Engineer: The target is the glycosyl hydrolases family 38 C-terminal beta sandwich domain-containing protein from a Chloroflexota bacterium.

Target sequence: MSLVLCSSAHVVVDTIKQAEDGNGLIVRMYEAYGQRGPVTLAFARPIRRAILCNLIEENGEDLRTEGKSLTLSLTPYQLRSLRVELL

Starting minibinder: SNFSGVTNTIKSAVRSKRYKEKKSEIKKEFKKGGISEKDIDDFLNDLEKAAGKDDLKKIDQTINNLVKKVKGLTPAKLLGLLADLVAIVQQ

This is the structural model for those sequences.
């Protein structure tokens, strides 16, 4: 079972699953309280690569990572889907 | 204030029997993260006290205070160490 910590009480990590193509984890999340700003996710293992993706798991922009953590900015009620490859 | 999303998880982790069994392993991971043994001991003692009192605001404050106290420690790095703590407890 994969562990994800989320720094913000105003962001909900909704889904953590293996990617359909077997390539990493899919993490789905949304901002729930009308707030804006950065949120940090931390995993139990170092991140090789983190990528914004769409709901059908097609890759978009790479995200910057810091060891086991990644930080992204959310706008009010924004939905995000990420592909996260762990070392 | 930057860790409000994890305070319940940390409370449950440090109150658990597994935490007491694995505390030395947790200290090793924090030490690898560049935090002095004194700062680790102070931090964990403060978390244990706050968790015992069900004081989520104090848990958040304790975590934020460590970031301020330890040079070179970022919130992202500390969140990663907290993930280590939780993962070790859940083994």

Analyst: All structures and binding changes here are computed predictions, not experimental observations.

Engineer: What happens to affinity when the binder takes asparagine 2 to glutamate, phenylalanine 3 to tyrosine and leucine 79 to lysine?

Analyst: Predicted affinity falls sharply, with no reliable binding position. The binder's loop residues Asn2 and Phe3 only graze target Ser7, but its helical Leu79 nestles against target Leu5, Thr40, Leu41 and Ala42. Burying a charge there is probably costly, though the edits aren't separated.

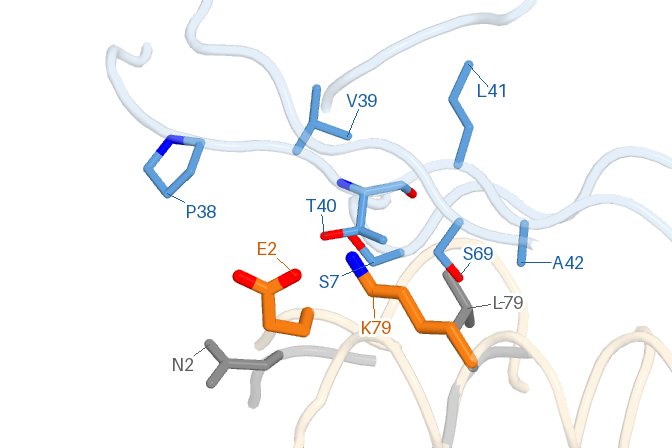
Leucine 79 to lysine and asparagine 2 to glutamate, overlaid on the earlier pose near target Ser7, Thr40 and Ala42, with old side chains gray, new ones orange and target residues blue. Throughout, dashed lines are the polar contacts of just the one model drawn; only those that persist from model to model count as bonds in the text.

Engineer: What would you expect from leucine 85 to methionine?

Analyst: Expect weaker binding, likely. Neither side chain keeps contact with the target from this helix position, so the contacts don't explain it.

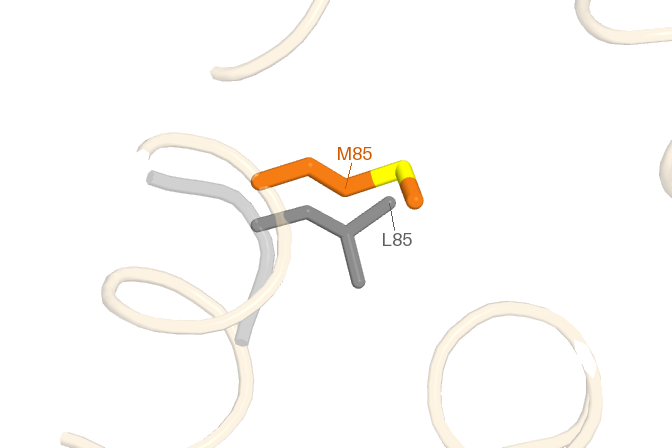
Leucine 85 to methionine, with no target residue close enough to draw.

Engineer: Can the asparagine 2 to phenylalanine variant out-bind the best design so far?

Analyst: Yes, it is predicted to. Where asparagine only brushes target Ser7, the ring rests against both Ser7 and Thr40, plausibly burying more surface. Binder Leu79 also trades target Leu41 for Ser7, and binder Val86 reaches target Leu5. The edit is kept.

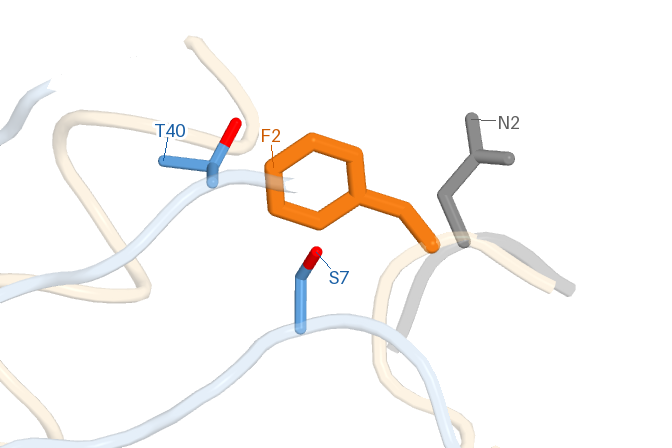
Asparagine 2 to phenylalanine, beside target Ser7 and Thr40.

Engineer: Gain, loss or no change from glutamine 90 to serine?

Analyst: A predicted loss. The binder's helical Gln90 lightly touches target Leu3, while the shorter serine makes no lasting contact. Reach may matter, but so faint a contact is thin evidence.

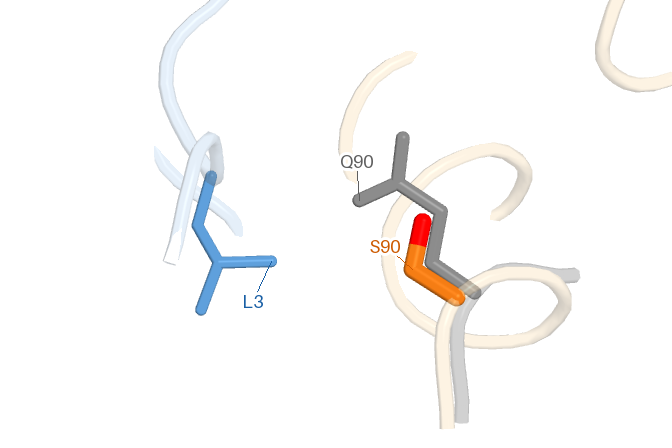
Glutamine 90 to serine, near target Leu3.

Engineer: What happens to affinity with phenylalanine 3 to methionine, leucine 79 to methionine and valine 86 to threonine?

Analyst: Computed affinity drops steeply, and the binder's placement becomes uncertain. Beforehand, binder Phe3 skims target Ser7, binder Leu79 fits among target Leu5, Ser7, Thr40 and Ala42, and binder Val86 meets target Leu3 and Leu5. Flexible methionine or polar threonine may spoil that fit, but no single edit can be blamed.

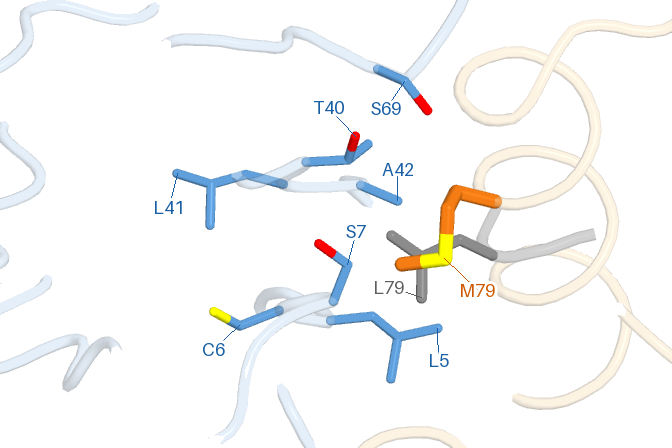
Leucine 79 to methionine, among target Leu5, Ser7, Thr40 and Ala42.

Engineer: What would you expect from alanine 87 to lysine with glutamine 90 to valine?

Analyst: Expect much weaker binding, with no dependable complex. Both original helix residues graze target Leu3, and binder Ala87 also brushes target Ala44. Lysine might crowd that edge, though such light contacts don't settle the cause.

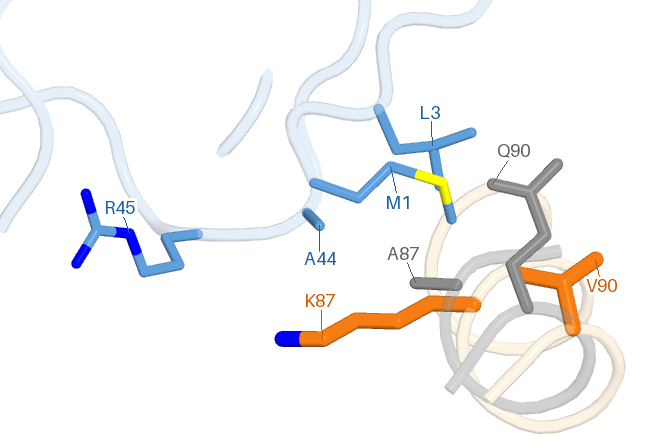
Alanine 87 to lysine and glutamine 90 to valine, near target Leu3, Ala44 and Arg45.

Engineer: Can a variant with valine 6 to leucine, alanine 76 to leucine and leucine 79 to tyrosine beat the best design so far?

Analyst: No, it falls far short in the prediction and has no clear docking position. Originally, binder Val6 and Leu79 both lean on target Leu5, and the backbone of binder Ala76 hydrogen-bonds to target Ser69. All three edits add bulk, which suggests overcrowding.

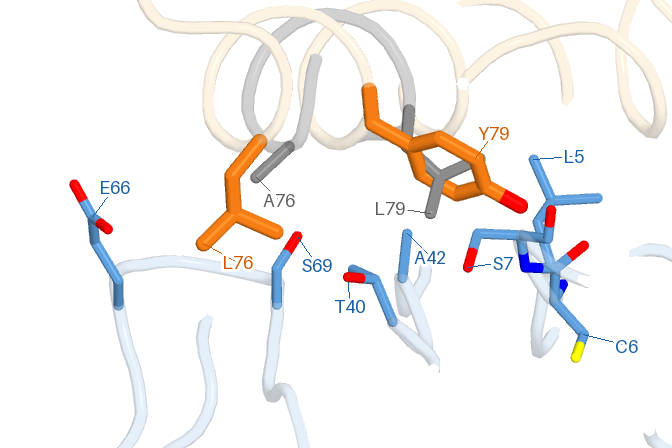
Leucine 79 to tyrosine and alanine 76 to leucine, near target Leu5, Thr40 and Ser69.

Engineer: Gain, loss or no change from glycine 5 to glutamine?

Analyst: A large predicted loss, leaving the bound arrangement unresolved. The binder's loop residue Gly5 forms a backbone-to-backbone hydrogen bond with target Ser7. Glycine needs little room and adopts backbone angles that other residues resist, and either property could make that pairing possible.

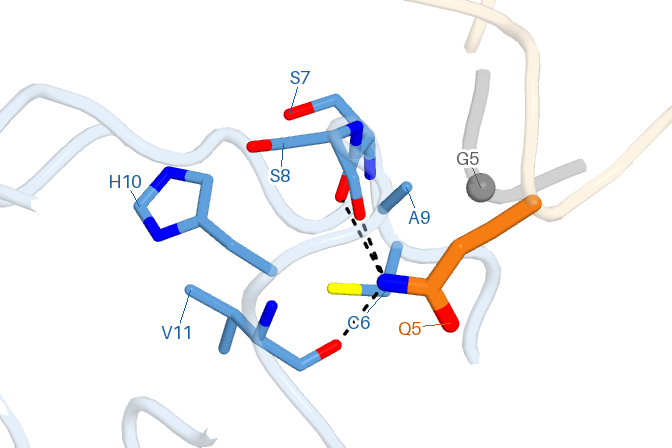
Glycine 5 to glutamine, beside target Cys6 through Val11.

Engineer: What happens to affinity with phenylalanine 2 to glutamine and glycine 80 to aspartate?

Analyst: Modelled affinity plunges, and no trustworthy complex emerges. The binder gives up its ring against target Ser7 and Thr40, and adds a charge where its helical Gly80 just reaches target Ala42 and Lys68. Either could hurt, even with that lysine nearby.

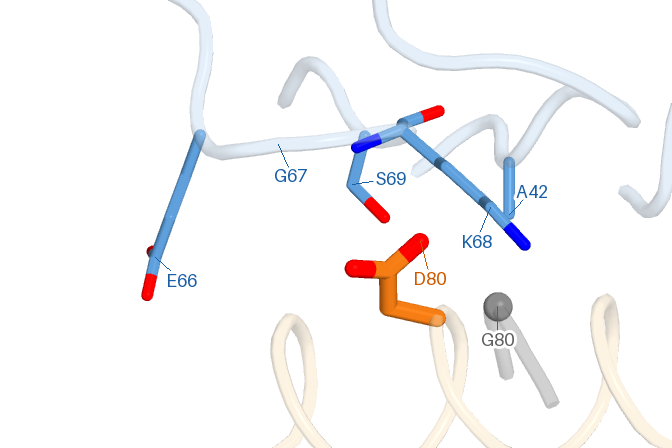
Glycine 80 to aspartate, near target Ala42, Glu66 and Lys68.

Engineer: What would you expect from lysine 71 to proline with aspartate 84 to serine?

Analyst: Expect stronger binding, probably. The binder's helical Asp84 forms a salt bridge with target Lys68, whereas serine hydrogen-bonds to both that lysine and the backbone of target Ala44. Binder Glu29 takes over the salt bridge, and binder Ala83 gains contact with target Phe43, though binder Val86 loses target Leu5. Binder position 71 has no steady contact either way, but proline might stiffen its loop. The credit can't be divided, and both edits carry forward.

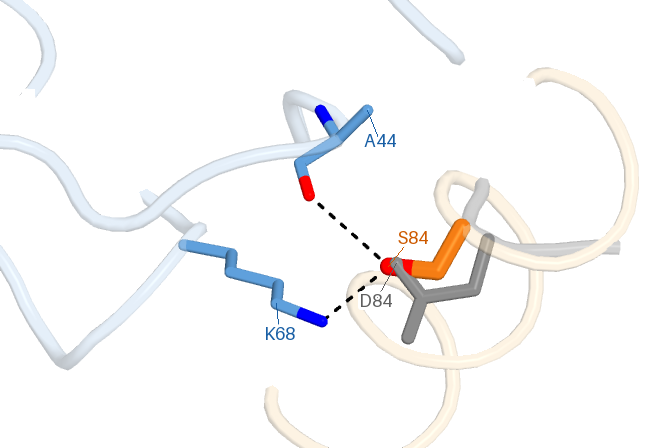
Aspartate 84 to serine, beside target Ala44 and Lys68.

Engineer: Can lysine 11 to leucine, tyrosine 19 to phenylalanine and lysine 77 to arginine together outdo the best design so far?

Analyst: Yes, predicted binding improves, and all three are kept. The binder's helical Arg77 lies against target Glu66, a suitable partner for a positive side chain, where lysine has no stable contact. Binder positions 11 and 19, on other helices, don't engage the target before or after, so any effect from them is presumably indirect. This variant doesn't show which edit matters.

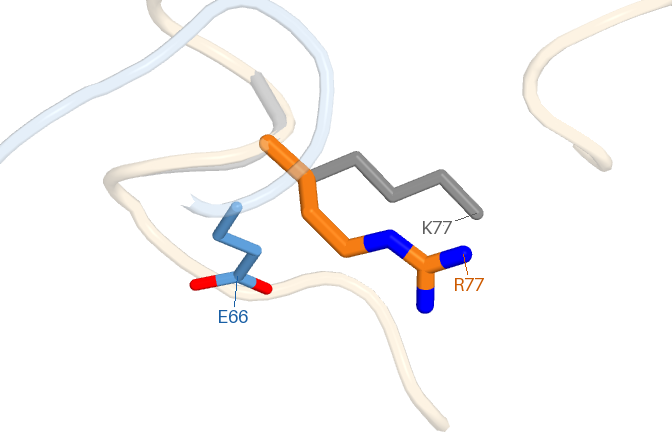
Lysine 77 to arginine, beside target Glu66.

Engineer: Gain, loss or no change from glycine 5 to isoleucine with alanine 83 to methionine?

Analyst: A heavy computed loss, with no reliable placement. Binder Gly5 pairs with the backbone of target Ser7, and binder Ala83 tucks against target Leu5, Phe43 and Ala42. Both sites look tight, and the earlier glutamine result suggests that replacing the glycine could be enough.

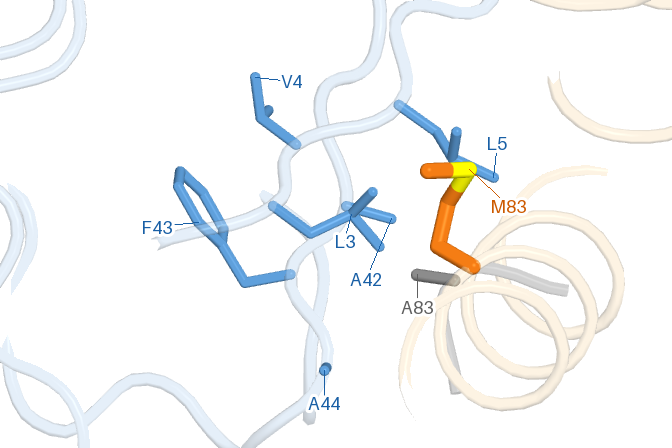
Alanine 83 to methionine, overlaid on the earlier pose near target Leu5, Ala42 and Phe43.

Engineer: What happens to affinity with phenylalanine 2 to tyrosine, glycine 80 to alanine and valine 86 to arginine?

Analyst: Predicted affinity falls a long way, despite new contacts. Binder Tyr2 stays against target Ser7 and hydrogen-bonds to target Thr40, while binder Ala80 presses on target Lys68. Binder Arg86 gives up valine's contact with target Leu3, instead lying against target Ser2 and Leu5 and hydrogen-bonding to the backbone of target Met1 and Val4. Meanwhile, binder Arg77 loses target Glu66, and binder Ser84 loses target Ala44. The larger side chains may unseat the helix.

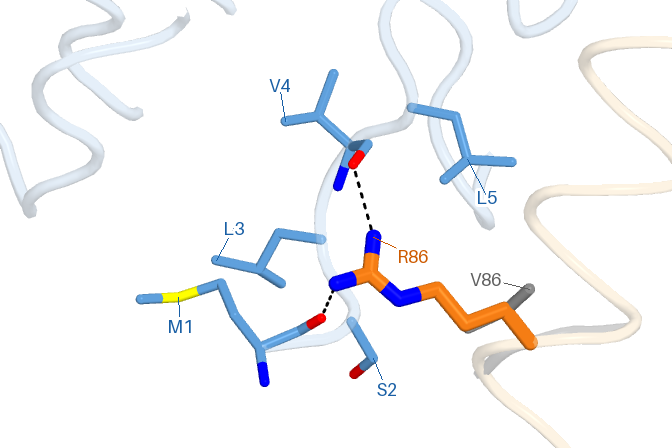
Valine 86 to arginine, beside target Met1 through Leu5.

Engineer: What would you expect from glutamate 29 to serine?

Analyst: Expect weaker binding, likely. Glu29, on the binder's second helix, forms a salt bridge with target Lys68, which the short, neutral serine hardly reaches. That suggests the charge pair contributes.

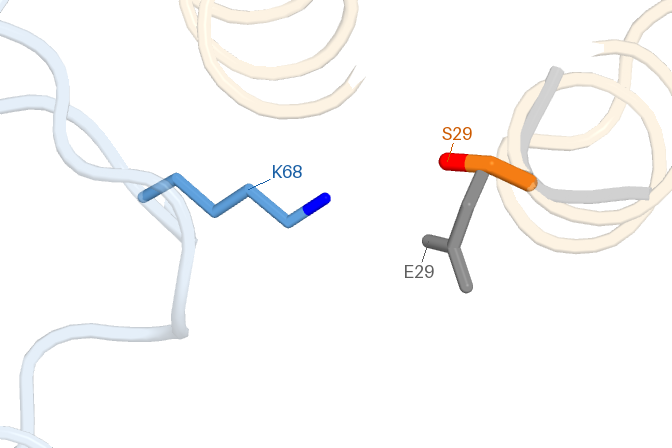
Glutamate 29 to serine, near target Lys68.

Engineer: Can the arginine 77 to lysine variant out-bind the best design so far?

Analyst: No, the prediction is roughly a tie, so binder Arg77 stays. Lysine loses the contact with target Glu66 at no evident cost. The earlier gain therefore probably owes more to binder Leu11, Phe19 or both, for reasons the contacts don't reveal.

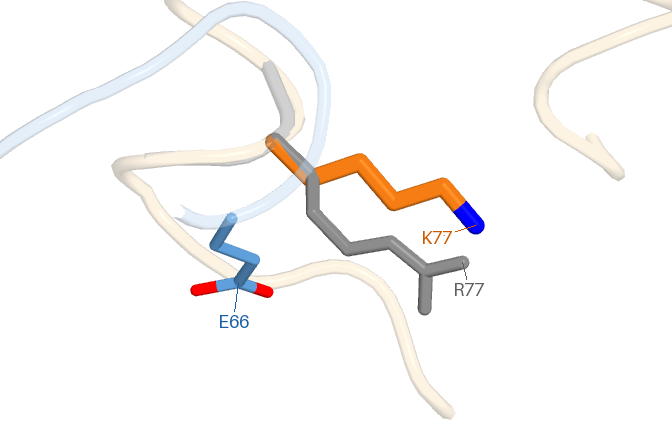
Arginine 77 to lysine, near target Glu66.

Engineer: Gain, loss or no change from valine 6 to leucine, alanine 83 to tryptophan and glutamine 90 to valine?

Analyst: A severe modelled loss, with no convincing bound structure. Before the edits, binder Val6 rests on target Leu5, binder Ala83 sits against target Leu5, Ala42 and Phe43, and binder Gln90 grazes target Leu3. Tryptophan is probably too large for the space alanine fills, although the other edits may contribute.

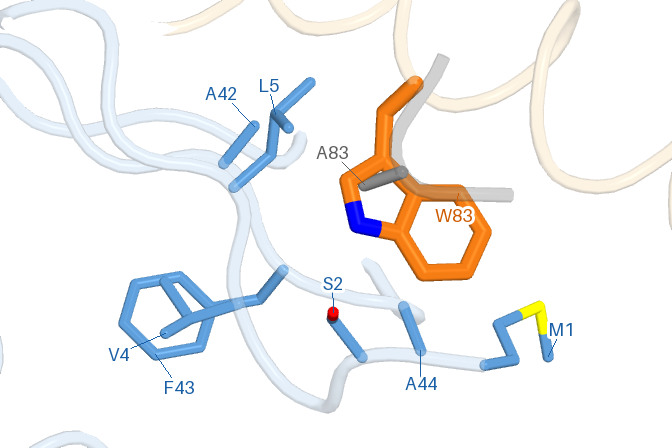
Alanine 83 to tryptophan, near target Leu5, Ala42 and Phe43.

Engineer: What happens to affinity with phenylalanine 3 to isoleucine?

Analyst: Predicted affinity falls sharply. Either residue only skims target Ser7, but with isoleucine, the neighbouring binder Phe2 loses its hold on target Ser7 and Thr40. Binder Phe3 may shape the loop so that its neighbour can make contact.

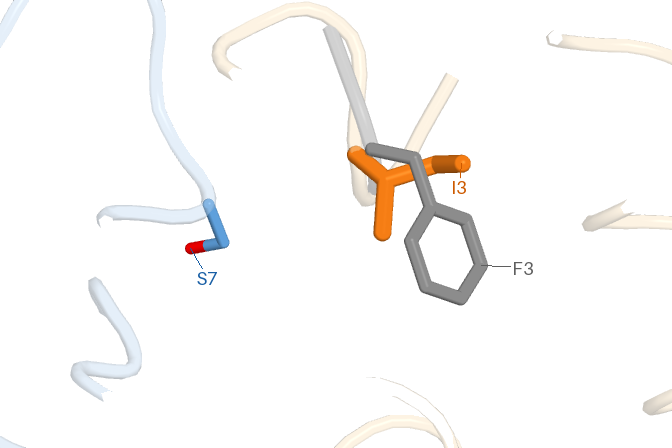
Phenylalanine 3 to isoleucine, near target Ser7.

Engineer: What would you expect from phenylalanine 2 to lysine?

Analyst: Expect far weaker binding. The ring covers target Ser7 and Thr40, whereas lysine only brushes Ser7, and binder Ser84 also loses its hydrogen bond to the backbone of target Ala44. A flexible, charged chain seems a poor substitute for a flat, nonpolar surface here.

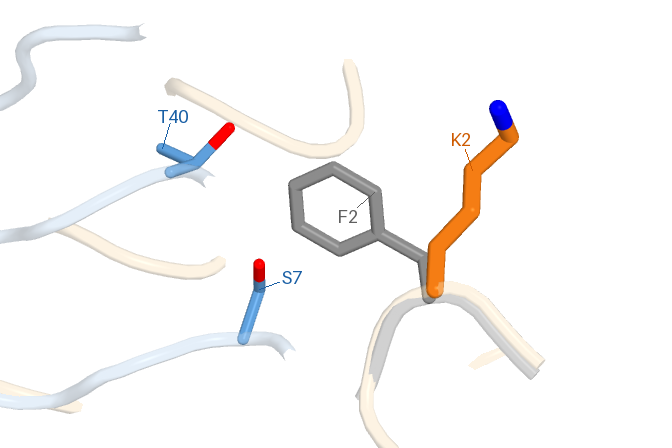
Phenylalanine 2 to lysine, near target Ser7 and Thr40.

Engineer: Can alanine 76 to valine with glutamine 90 to phenylalanine out-bind the best design so far?

Analyst: No, it is predicted to fall short. Binder Val76 keeps alanine's backbone hydrogen bond to target Ser69 and adds contacts with target Thr40 and Glu66, but binder Arg77 loses that glutamate. Farther along the helix, binder Phe90 doesn't keep glutamine's light touch on target Leu3. That echoes the serine result at position 90, though either edit could be responsible.

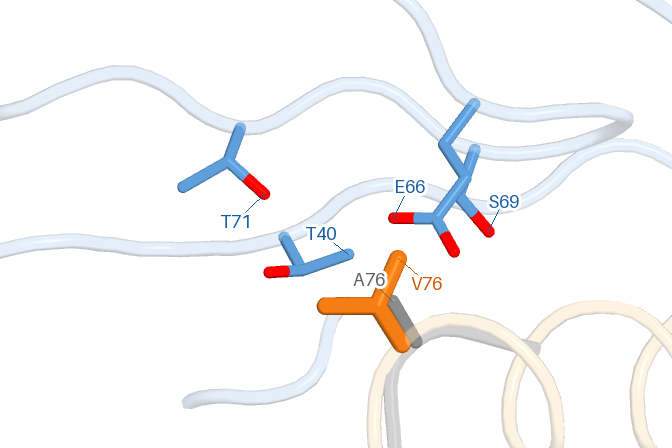
Alanine 76 to valine, near target Thr40, Glu66 and Ser69.

Engineer: Which design comes out best overall?

Analyst: The one combining asparagine 2 to phenylalanine, lysine 11 to leucine, tyrosine 19 to phenylalanine, lysine 71 to proline, lysine 77 to arginine and aspartate 84 to serine. It is predicted to bind far better than the starting design, and its interface is modelled with confidence.

Final minibinder: SFFSGVTNTILSAVRSKRFKEKKSEIKKEFKKGGISEKDIDDFLNDLEKAAGKDDLKKIDQTINNLVKKVPGLTPARLLGLLASLVAIVQQ

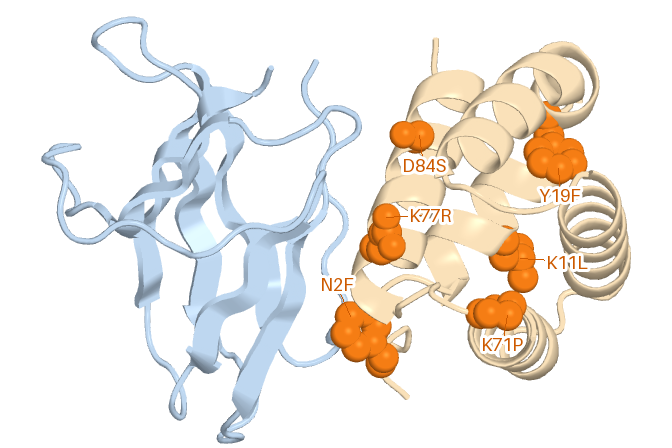
The whole final complex, with the target pale blue, the binder pale orange and the side chains that differ from the start as orange spheres.

Engineer: What does this target want from a binder?

Analyst: The predictions favor an interface carried by the binder's opening loop and fifth helix. In the loop, they favor a nonpolar ring at position 2 against target Ser7 and Thr40, apparently supported by binder Phe3. Binder Ser4 and Gly5 pair with the backbone of target Ser7, and binder Val6 rests on target Leu5.

On the helix, they favor modestly sized nonpolar side chains: binder Leu79 and Ala83 over target Leu5 and Ala42, and binder Val86 against target Leu3. Small residues at binder positions 76, 80 and 87 may let the helix sit close, although that evidence comes from combined edits. Around this patch, binder Ser84 hydrogen-bonds to target Ala44 and Lys68, and binder Glu29 offers that lysine a negative charge. Arginine and lysine do about equally well at binder position 77.

The predictions argue against replacing binder Gly5 or Phe3, putting charge at positions 2, 79 or 86, or adding bulk at 79, 80 or 83. They also favor keeping binder Leu85 and Gln90, since even residues with little or no target contact can affect computed binding.